The target was a DUF7793 domain-containing protein from Sporocytophaga, possibly one domain of the full protein. Its site combined largely hydrophobic helical surfaces with neighbouring loops and several charged side chains. The binder was a helical, 76-residue minibinder. All structures and outcomes here were model predictions, not experimental results.

Target sequence: MEIIFEDQHIQLWFEDEILHAHYKSDAIITLSVAKEILKNRLELQKGKTFPAIVTLPHELRVFKPQAWRFFSEDGYEGLSKIAIVTNSDMKRSLANMYFVLNPPAKPTRLFTNNTNAKQWILNG

Starting binder: NEEEEEDSEEAIKIKVKMMKILPSLLKLKEEGEEDEEQSKKDLEELEAAFDALRKNAPKKTVQKVLDYIFDKLMSQ

Structure prediction before any mutation:
């Protein structure tokens, strides 16, 4: 409804005081793209902090480890808590293993659907 | 010679096990038809091996293995 940023890799918008980041299925998420996404996100936030729902669609095939690491180090700026939504068992396993080895700086959880993610964001 | 701490015998054994799982996951990813049951089985085995590796190797070594696996599965 109110997409406030969109490029070939991602859609960003606010809804109910929640920042939404929806990666596109054919996105190619390299380190340089990740840096651009963070820059744009912070500009849109205008110094305010929000919880985030980040969606990784099942069909997303290219998310370079350097980009993932960049987000795991710098990607928490401006975020109070992060829900990651994907129905890909592989993506959830990889993300979970990464978070076990590198504990998130902010509360972070993995979900298979947006409904549960939003409930966790809002309630707790 | 070697740039890092030498792996224990147990760590080497676990790394080999993880590397044996990876081709099956890559094949399932590419074919798409038999994903759910075999994929879950492979992922469970991979996660168990990862947990064992964490107990038997330094964090830096575990991170390198995870980065390699991540790259293989998320760069195709």
């Amino acid at each position: 409804m109110e997409i406030i940023f969109e490029d070939q890799h991602i859609q960003l918008w606010f809804e109910d005081e929640i920042l939404h980041a929806h990666y596109k299925s054919d996105a190619i998420i390299t380190l340089s793209v990740a840096k651009e996404i963070l820059k744009n996100r912070l500009e849109l936030q205008k110094g305010k902090t929000f919880p985030a729902i980040v969606t990784l669609p099942h069909e997303l095939r290219v998310f370079k480890p350097q980009a993932w690491r960049f987000f795991s180090e710098d990607g928490y700026e401006g975020l109070s808590k992060i829900a990651i939504v994907t129905n890909s068992d592989m993506k959830r396993s990889l993300a979970n293993m990464y978070f076990v080895l590198n504990p998130p700086a902010k509360p972070t959880r993995l979900f298979t659907n947006n409904t549960n993610a939003k409930q966790w964001i809002l309630n707790g | 010679n070697e740039e890092e701490e030498e792996d224990s015998e147990e760590a080497i054994k676990i790394k080999v096990k993880m590397m044996k799982i990876l081709p099956s996951l890559l094949k399932l990813k590419e074919e798409g038809e038999e994903d759910e049951e075999q994929s879950k089985k492979d992922l469970e085995e991979l996660e168990a091996a990862f947990d064992a590796l964490r107990k038997n190797a330094p964090k830096k070594t575990v991170q390198k293995v995870l980065d390699y696996i991540f790259d293989k599965l998320m760069s195709q």

The first design changed glutamine 76 to asparagine, which seemed to leave predicted affinity where it was. The binder's terminal Gln76 had hydrogen-bonded through its backbone to target Arg61, whereas asparagine only grazed that residue, suggesting the bond mattered little. The starting design remained the baseline.

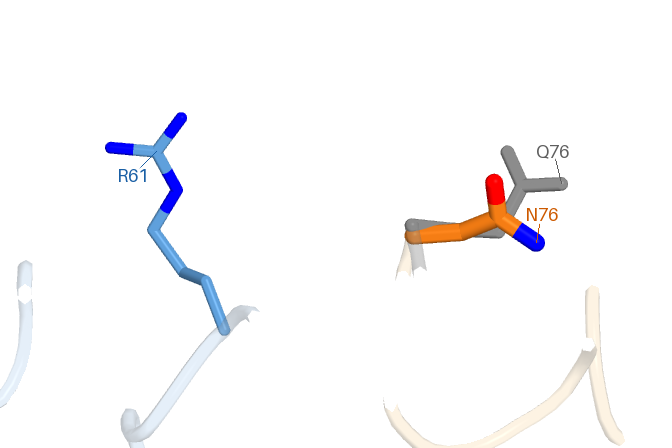
Glutamine 76 to asparagine beside target Arg61, with the old side chain gray, the new one orange and target residues blue. In every panel, a dashed line is a polar contact in that particular model; the text follows the consensus of the predictions, so the two can differ.

Following glutamine 63 to methionine, the binder was predicted to bind far less tightly. In helix 3, glutamine had touched target Leu101 and hydrogen-bonded to Asn102. Methionine lay against target Arg69, Tyr98 and Leu101 but gave up that bond. Binder Met74 also lost its packing and backbone hydrogen bond with target Phe63, so the cost may have arisen further along the interface. The edit was dropped.

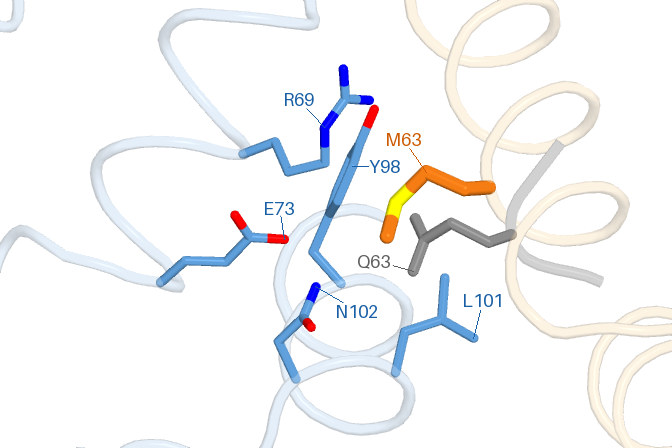
Glutamine 63 to methionine with target Arg69, Tyr98, Leu101 and Asn102.

Proline 23 to lysine seemed to help predicted binding. Neither residue held a steady target contact, but binder Leu43 gained packing on target Ser93, and binder Glu47 a hydrogen bond to target Asn96. Removing a proline may have steadied helix 1, an indirect benefit. This became the baseline.

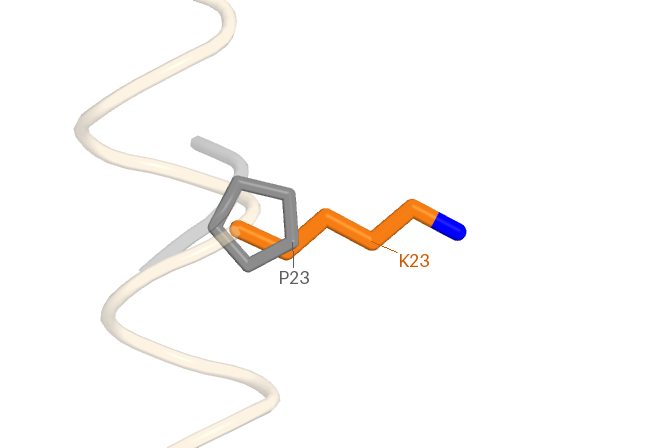
Proline 23 to lysine, with no target residue close enough to draw.

The phenylalanine 50 to methionine variant was modelled to bind about the same. This helix 2 position kept target Met97 and Val100 but lost Leu101, and binder Lys59 lost its bond to that leucine's backbone. A flexible hydrophobic chain apparently served about as well as the ring. The baseline stood.

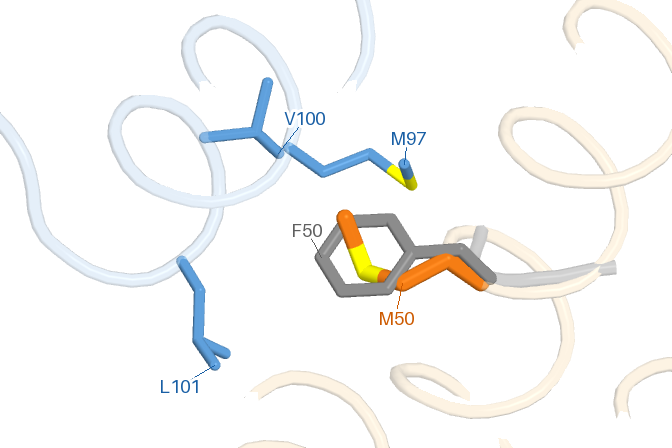
Phenylalanine 50 to methionine with target Met97, Val100 and Leu101.

Swapping leucine 66 to tyrosine left predicted binding level with the baseline. Tyrosine kept leucine's contacts with target Met97 and Tyr98, and added packing and a hydrogen bond to the backbone at Leu94. Binder Glu47 and Phe50 lost target Asn96 and Val100 respectively, perhaps cancelling the gain. Leucine stayed.

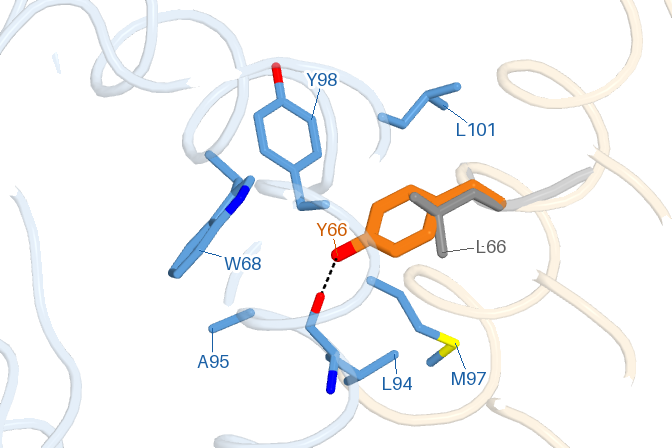
Leucine 66 to tyrosine with target Leu94, Met97 and Tyr98.

Together, glutamate 47 to methionine, glutamine 63 to asparagine, aspartate 67 to alanine and isoleucine 69 to serine left predicted affinity much lower. Binder Met47 could not keep glutamate's hydrogen bonds to target Ser93 and Asn96, Asn63 lost target Leu101, and Ala67 lost the salt bridge to target Arg69. Binder position 69 remained marginal. No single loss could be blamed, and all four edits were discarded.

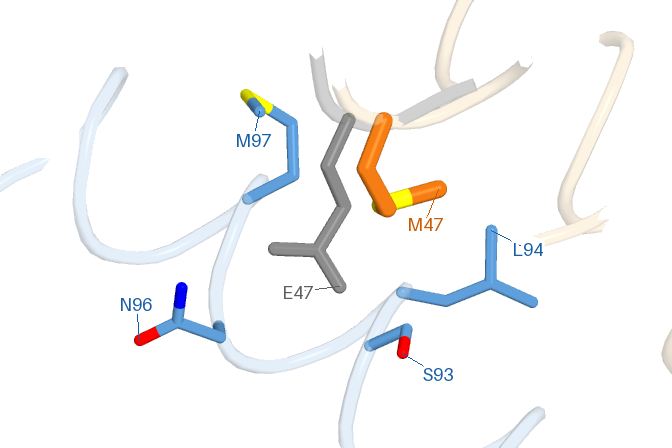
Glutamate 47 to methionine with target Ser93, Asn96 and Met97.

After leucine 43 to glutamate, phenylalanine 50 to tyrosine, lysine 59 to arginine and aspartate 71 to serine, the binder was expected to bind far less tightly. Position 43 had covered target Asp89, Met90 and Ser93 but kept only Met90, plausibly because glutamate suited an acidic neighbour poorly. Binder Tyr50 bonded to the backbone of target Met97 but left Val100 and Leu101. Binder Arg59 lost the bond to target Leu101, and Ser71 the salt bridge to target Lys64. None was kept.

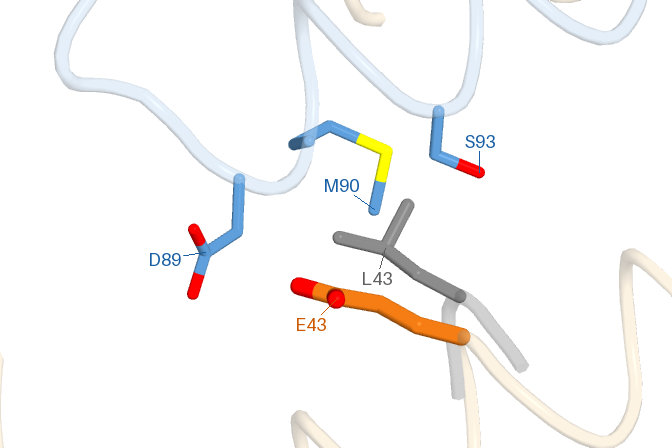
Leucine 43 to glutamate with target Asp89, Met90 and Ser93.

Leucine 66 to phenylalanine, aspartate 67 to glutamate, aspartate 71 to asparagine and glutamine 76 to leucine jointly seemed to hurt predicted binding. Binder Phe66 added target Leu94 and Leu101, Glu67 preserved the bridge to target Arg69, and Leu76 rested on target Val62. The extra packing may not have repaid the lost bonds from binder positions 71 and 47 to target Lys64 and Asn96. The baseline held.

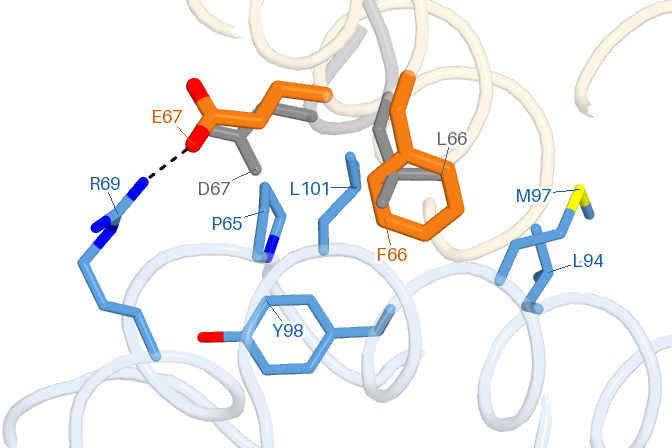
Leucine 66 to phenylalanine and aspartate 67 to glutamate with target Arg69, Leu94, Met97 and Tyr98.

The design combining serine 39 to glutamate, glutamine 63 to methionine, phenylalanine 70 to methionine and glutamine 76 to asparagine was predicted to bind better. In helix 3, Met70 kept the ring's contacts with target Pro65, Trp68 and Leu94 and added Phe63 and Tyr98, perhaps because it could flex between them. Binder Met63 again traded target Asn102 for Arg69 and Tyr98, but this time Met74 kept its backbone bond. Binder Glu39 brought a like charge near target Asp89, and Asn76 stayed peripheral. Credit could not be assigned, though the effect of Met63 evidently depended on its context. All four entered the baseline.

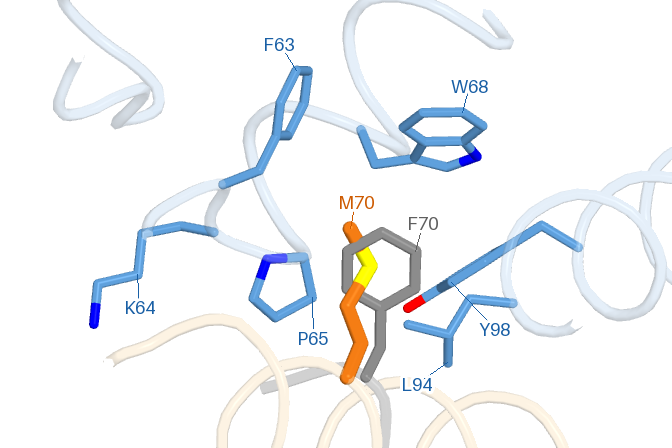
Phenylalanine 70 to methionine with target Phe63, Pro65, Trp68, Leu94 and Tyr98.

Changing aspartate 71 to proline made a far weaker predicted binder. Proline kept target Pro65 and reached Trp68, but forfeited the Lys64 salt bridge. Binder Met70 and Met74 lost their packing and backbone bond, respectively, with target Phe63. Lacking an amide hydrogen, proline probably distorted the end of helix 3. Aspartate stayed.

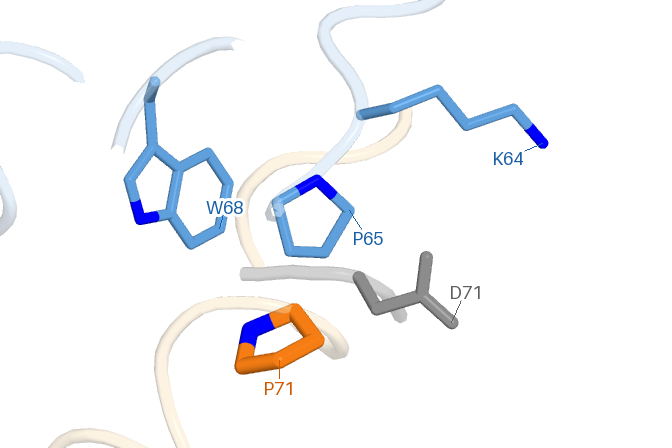
Aspartate 71 to proline with target Lys64, Pro65 and Trp68.

Glutamate 39 to isoleucine, arginine 54 to asparagine, lysine 59 to leucine and leucine 66 to asparagine appeared to lower predicted affinity. Binder Ile39 removed the like-charge pairing, but the shorter Asn54 and Leu59 hardly reached target Leu101, and lysine's hydrogen bonds vanished. Polar Asn66 left target Met97 and Tyr98 for Leu101. Thinner coverage of this hydrophobic patch was a likely cause, and the set was dropped.

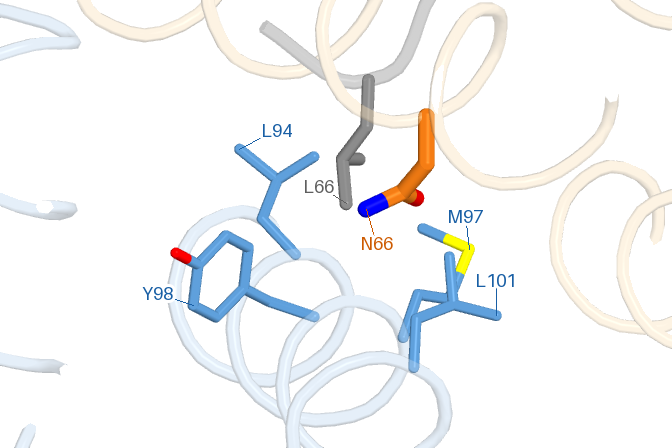
Leucine 66 to asparagine with target Met97, Tyr98 and Leu101.

Following aspartate 67 to methionine, the binder was expected to bind about as tightly as the baseline. The salt bridge to target Arg69 and hydrogen bond to Tyr98 disappeared, while methionine lay against Pro65 and Arg69. Packing could apparently substitute for charge here. The edit was not kept.

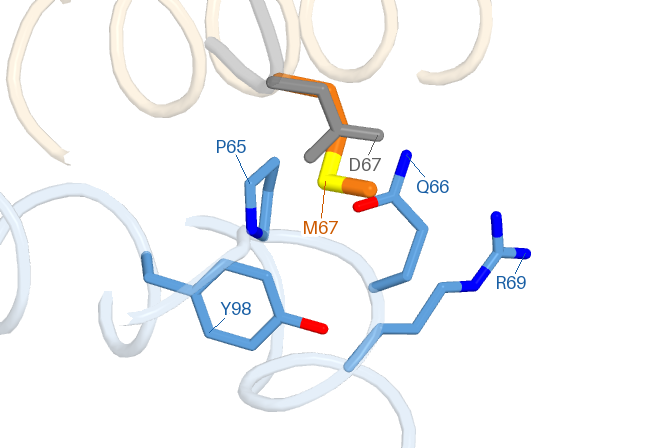
Aspartate 67 to methionine with target Pro65, Arg69 and Tyr98.

Glutamate 2 to valine seemed neutral for predicted binding. Neither residue at this loop position steadily touched the target, and binder Arg54 lost target Leu101 without evident cost. The baseline was unchanged.

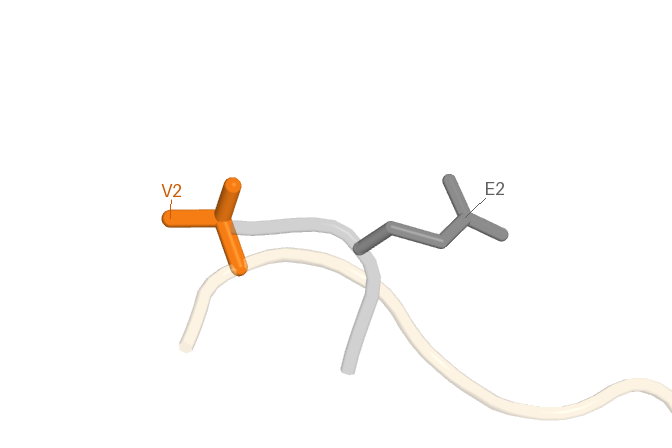
Glutamate 2 to valine, with the old binder laid onto the new pose and no target residue close enough to draw.

The variant with glutamate 39 to leucine, glutamate 47 to methionine, phenylalanine 50 to tryptophan and arginine 54 to phenylalanine was predicted to bind far worse. It could not be placed reliably on the target, so its contacts offered no explanation. Helix 2 had lost the glutamate that bonded to target Ser93 and gained bulky rings where it had met Val100, either of which might have mattered. It was discarded.

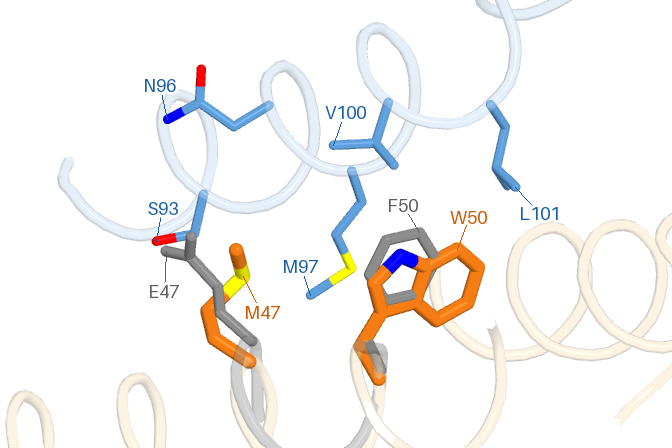
Glutamate 47 to methionine and phenylalanine 50 to tryptophan with target Ser93, Met97 and Val100.

Swapping glutamate 39 to alanine, glutamate 47 to arginine, aspartate 71 to asparagine and leucine 73 to tyrosine gave a weaker predicted binder. Binder Ala39 made no steady contact, while Arg47 lost target Ser93, Asn71 the bridge to target Lys64, and Tyr73 the packing on target Leu94. These losses apparently outweighed any relief of repulsion near target Asp89. The baseline stood.

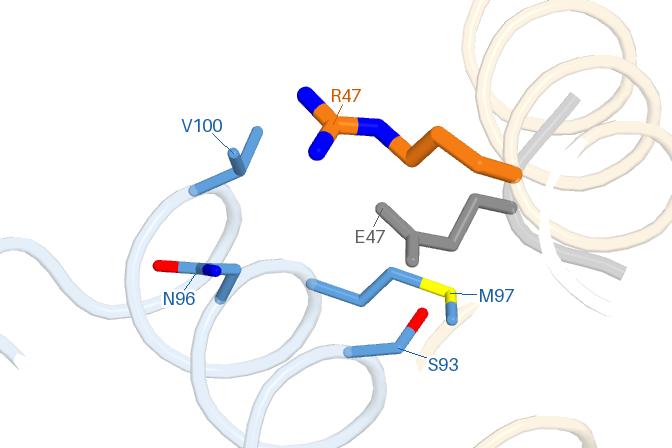
Glutamate 47 to arginine with target Ser93, Asn96 and Met97.

Phenylalanine 50 to tyrosine, leucine 66 to methionine, aspartate 67 to alanine and aspartate 71 to serine left predicted affinity far lower. Binder Tyr50 again bonded to the backbone of target Met97 and lost Val100, while Met66 lost target Tyr98. Both aspartates' salt bridges went, as did the bond from binder Glu47 to target Ser93. The damage may have been cumulative, and none was retained.

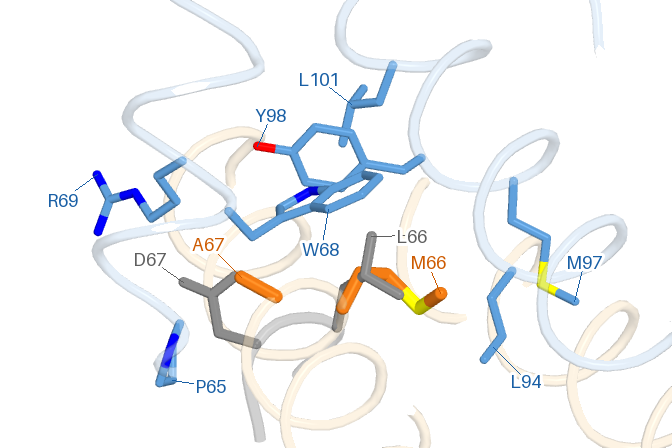
Aspartate 67 to alanine and leucine 66 to methionine with target Arg69, Met97 and Tyr98.

After glutamate 34 to aspartate, predicted binding matched the baseline. This loop position kept its charge and had no steady target contact in either form. Glutamate stayed.

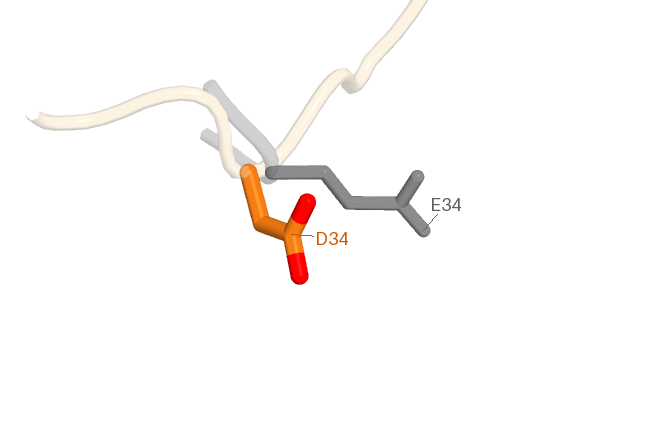
Glutamate 34 to aspartate, with no target residue close enough to draw.

The best design carried proline 23 to lysine, serine 39 to glutamate, glutamine 63 to methionine, phenylalanine 70 to methionine and glutamine 76 to asparagine. It was predicted to bind better than the start, with a confidently modelled interface.

Final binder: NEEEEEDSEEAIKIKVKMMKILKSLLKLKEEGEEDEEQEKKDLEELEAAFDALRKNAPKKTVMKVLDYIMDKLMSN

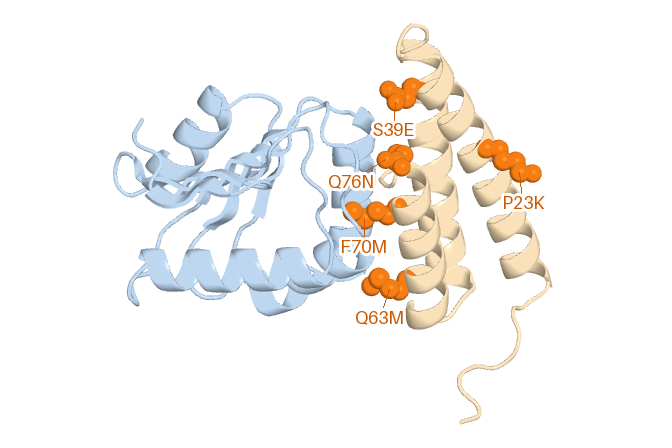
The final complex, with the target pale blue, the binder pale orange and side chains differing from the start as orange spheres.

Overall, the predictions favored hydrophobic side chains at binder positions 43, 46, 50, 62, 66, 70, 73 and 74, covering the target's Met90 to Leu101 stretch and the patch around Phe63 and Trp68. Methionine was tolerated at 50 and tyrosine at 66, while methionines at 63 and 70 were favored only as part of a combination. Around this core, the best models kept binder Glu47 bonded to target Ser93, binder Lys59 reaching target Leu101 and Asn102, binder Asp71 paired with target Lys64, and the backbone of binder Met74 bonded to target Phe63. Position 67 accepted aspartate or methionine.

The predictions favored lysine over proline at binder position 23 and strongly disfavored proline at 71. On the weaker evidence of combined edits, they also argued against replacing Glu47 or Asp71, or placing glutamate at 43, tyrosine or tryptophan at 50, asparagine at 66 or alanine at 67.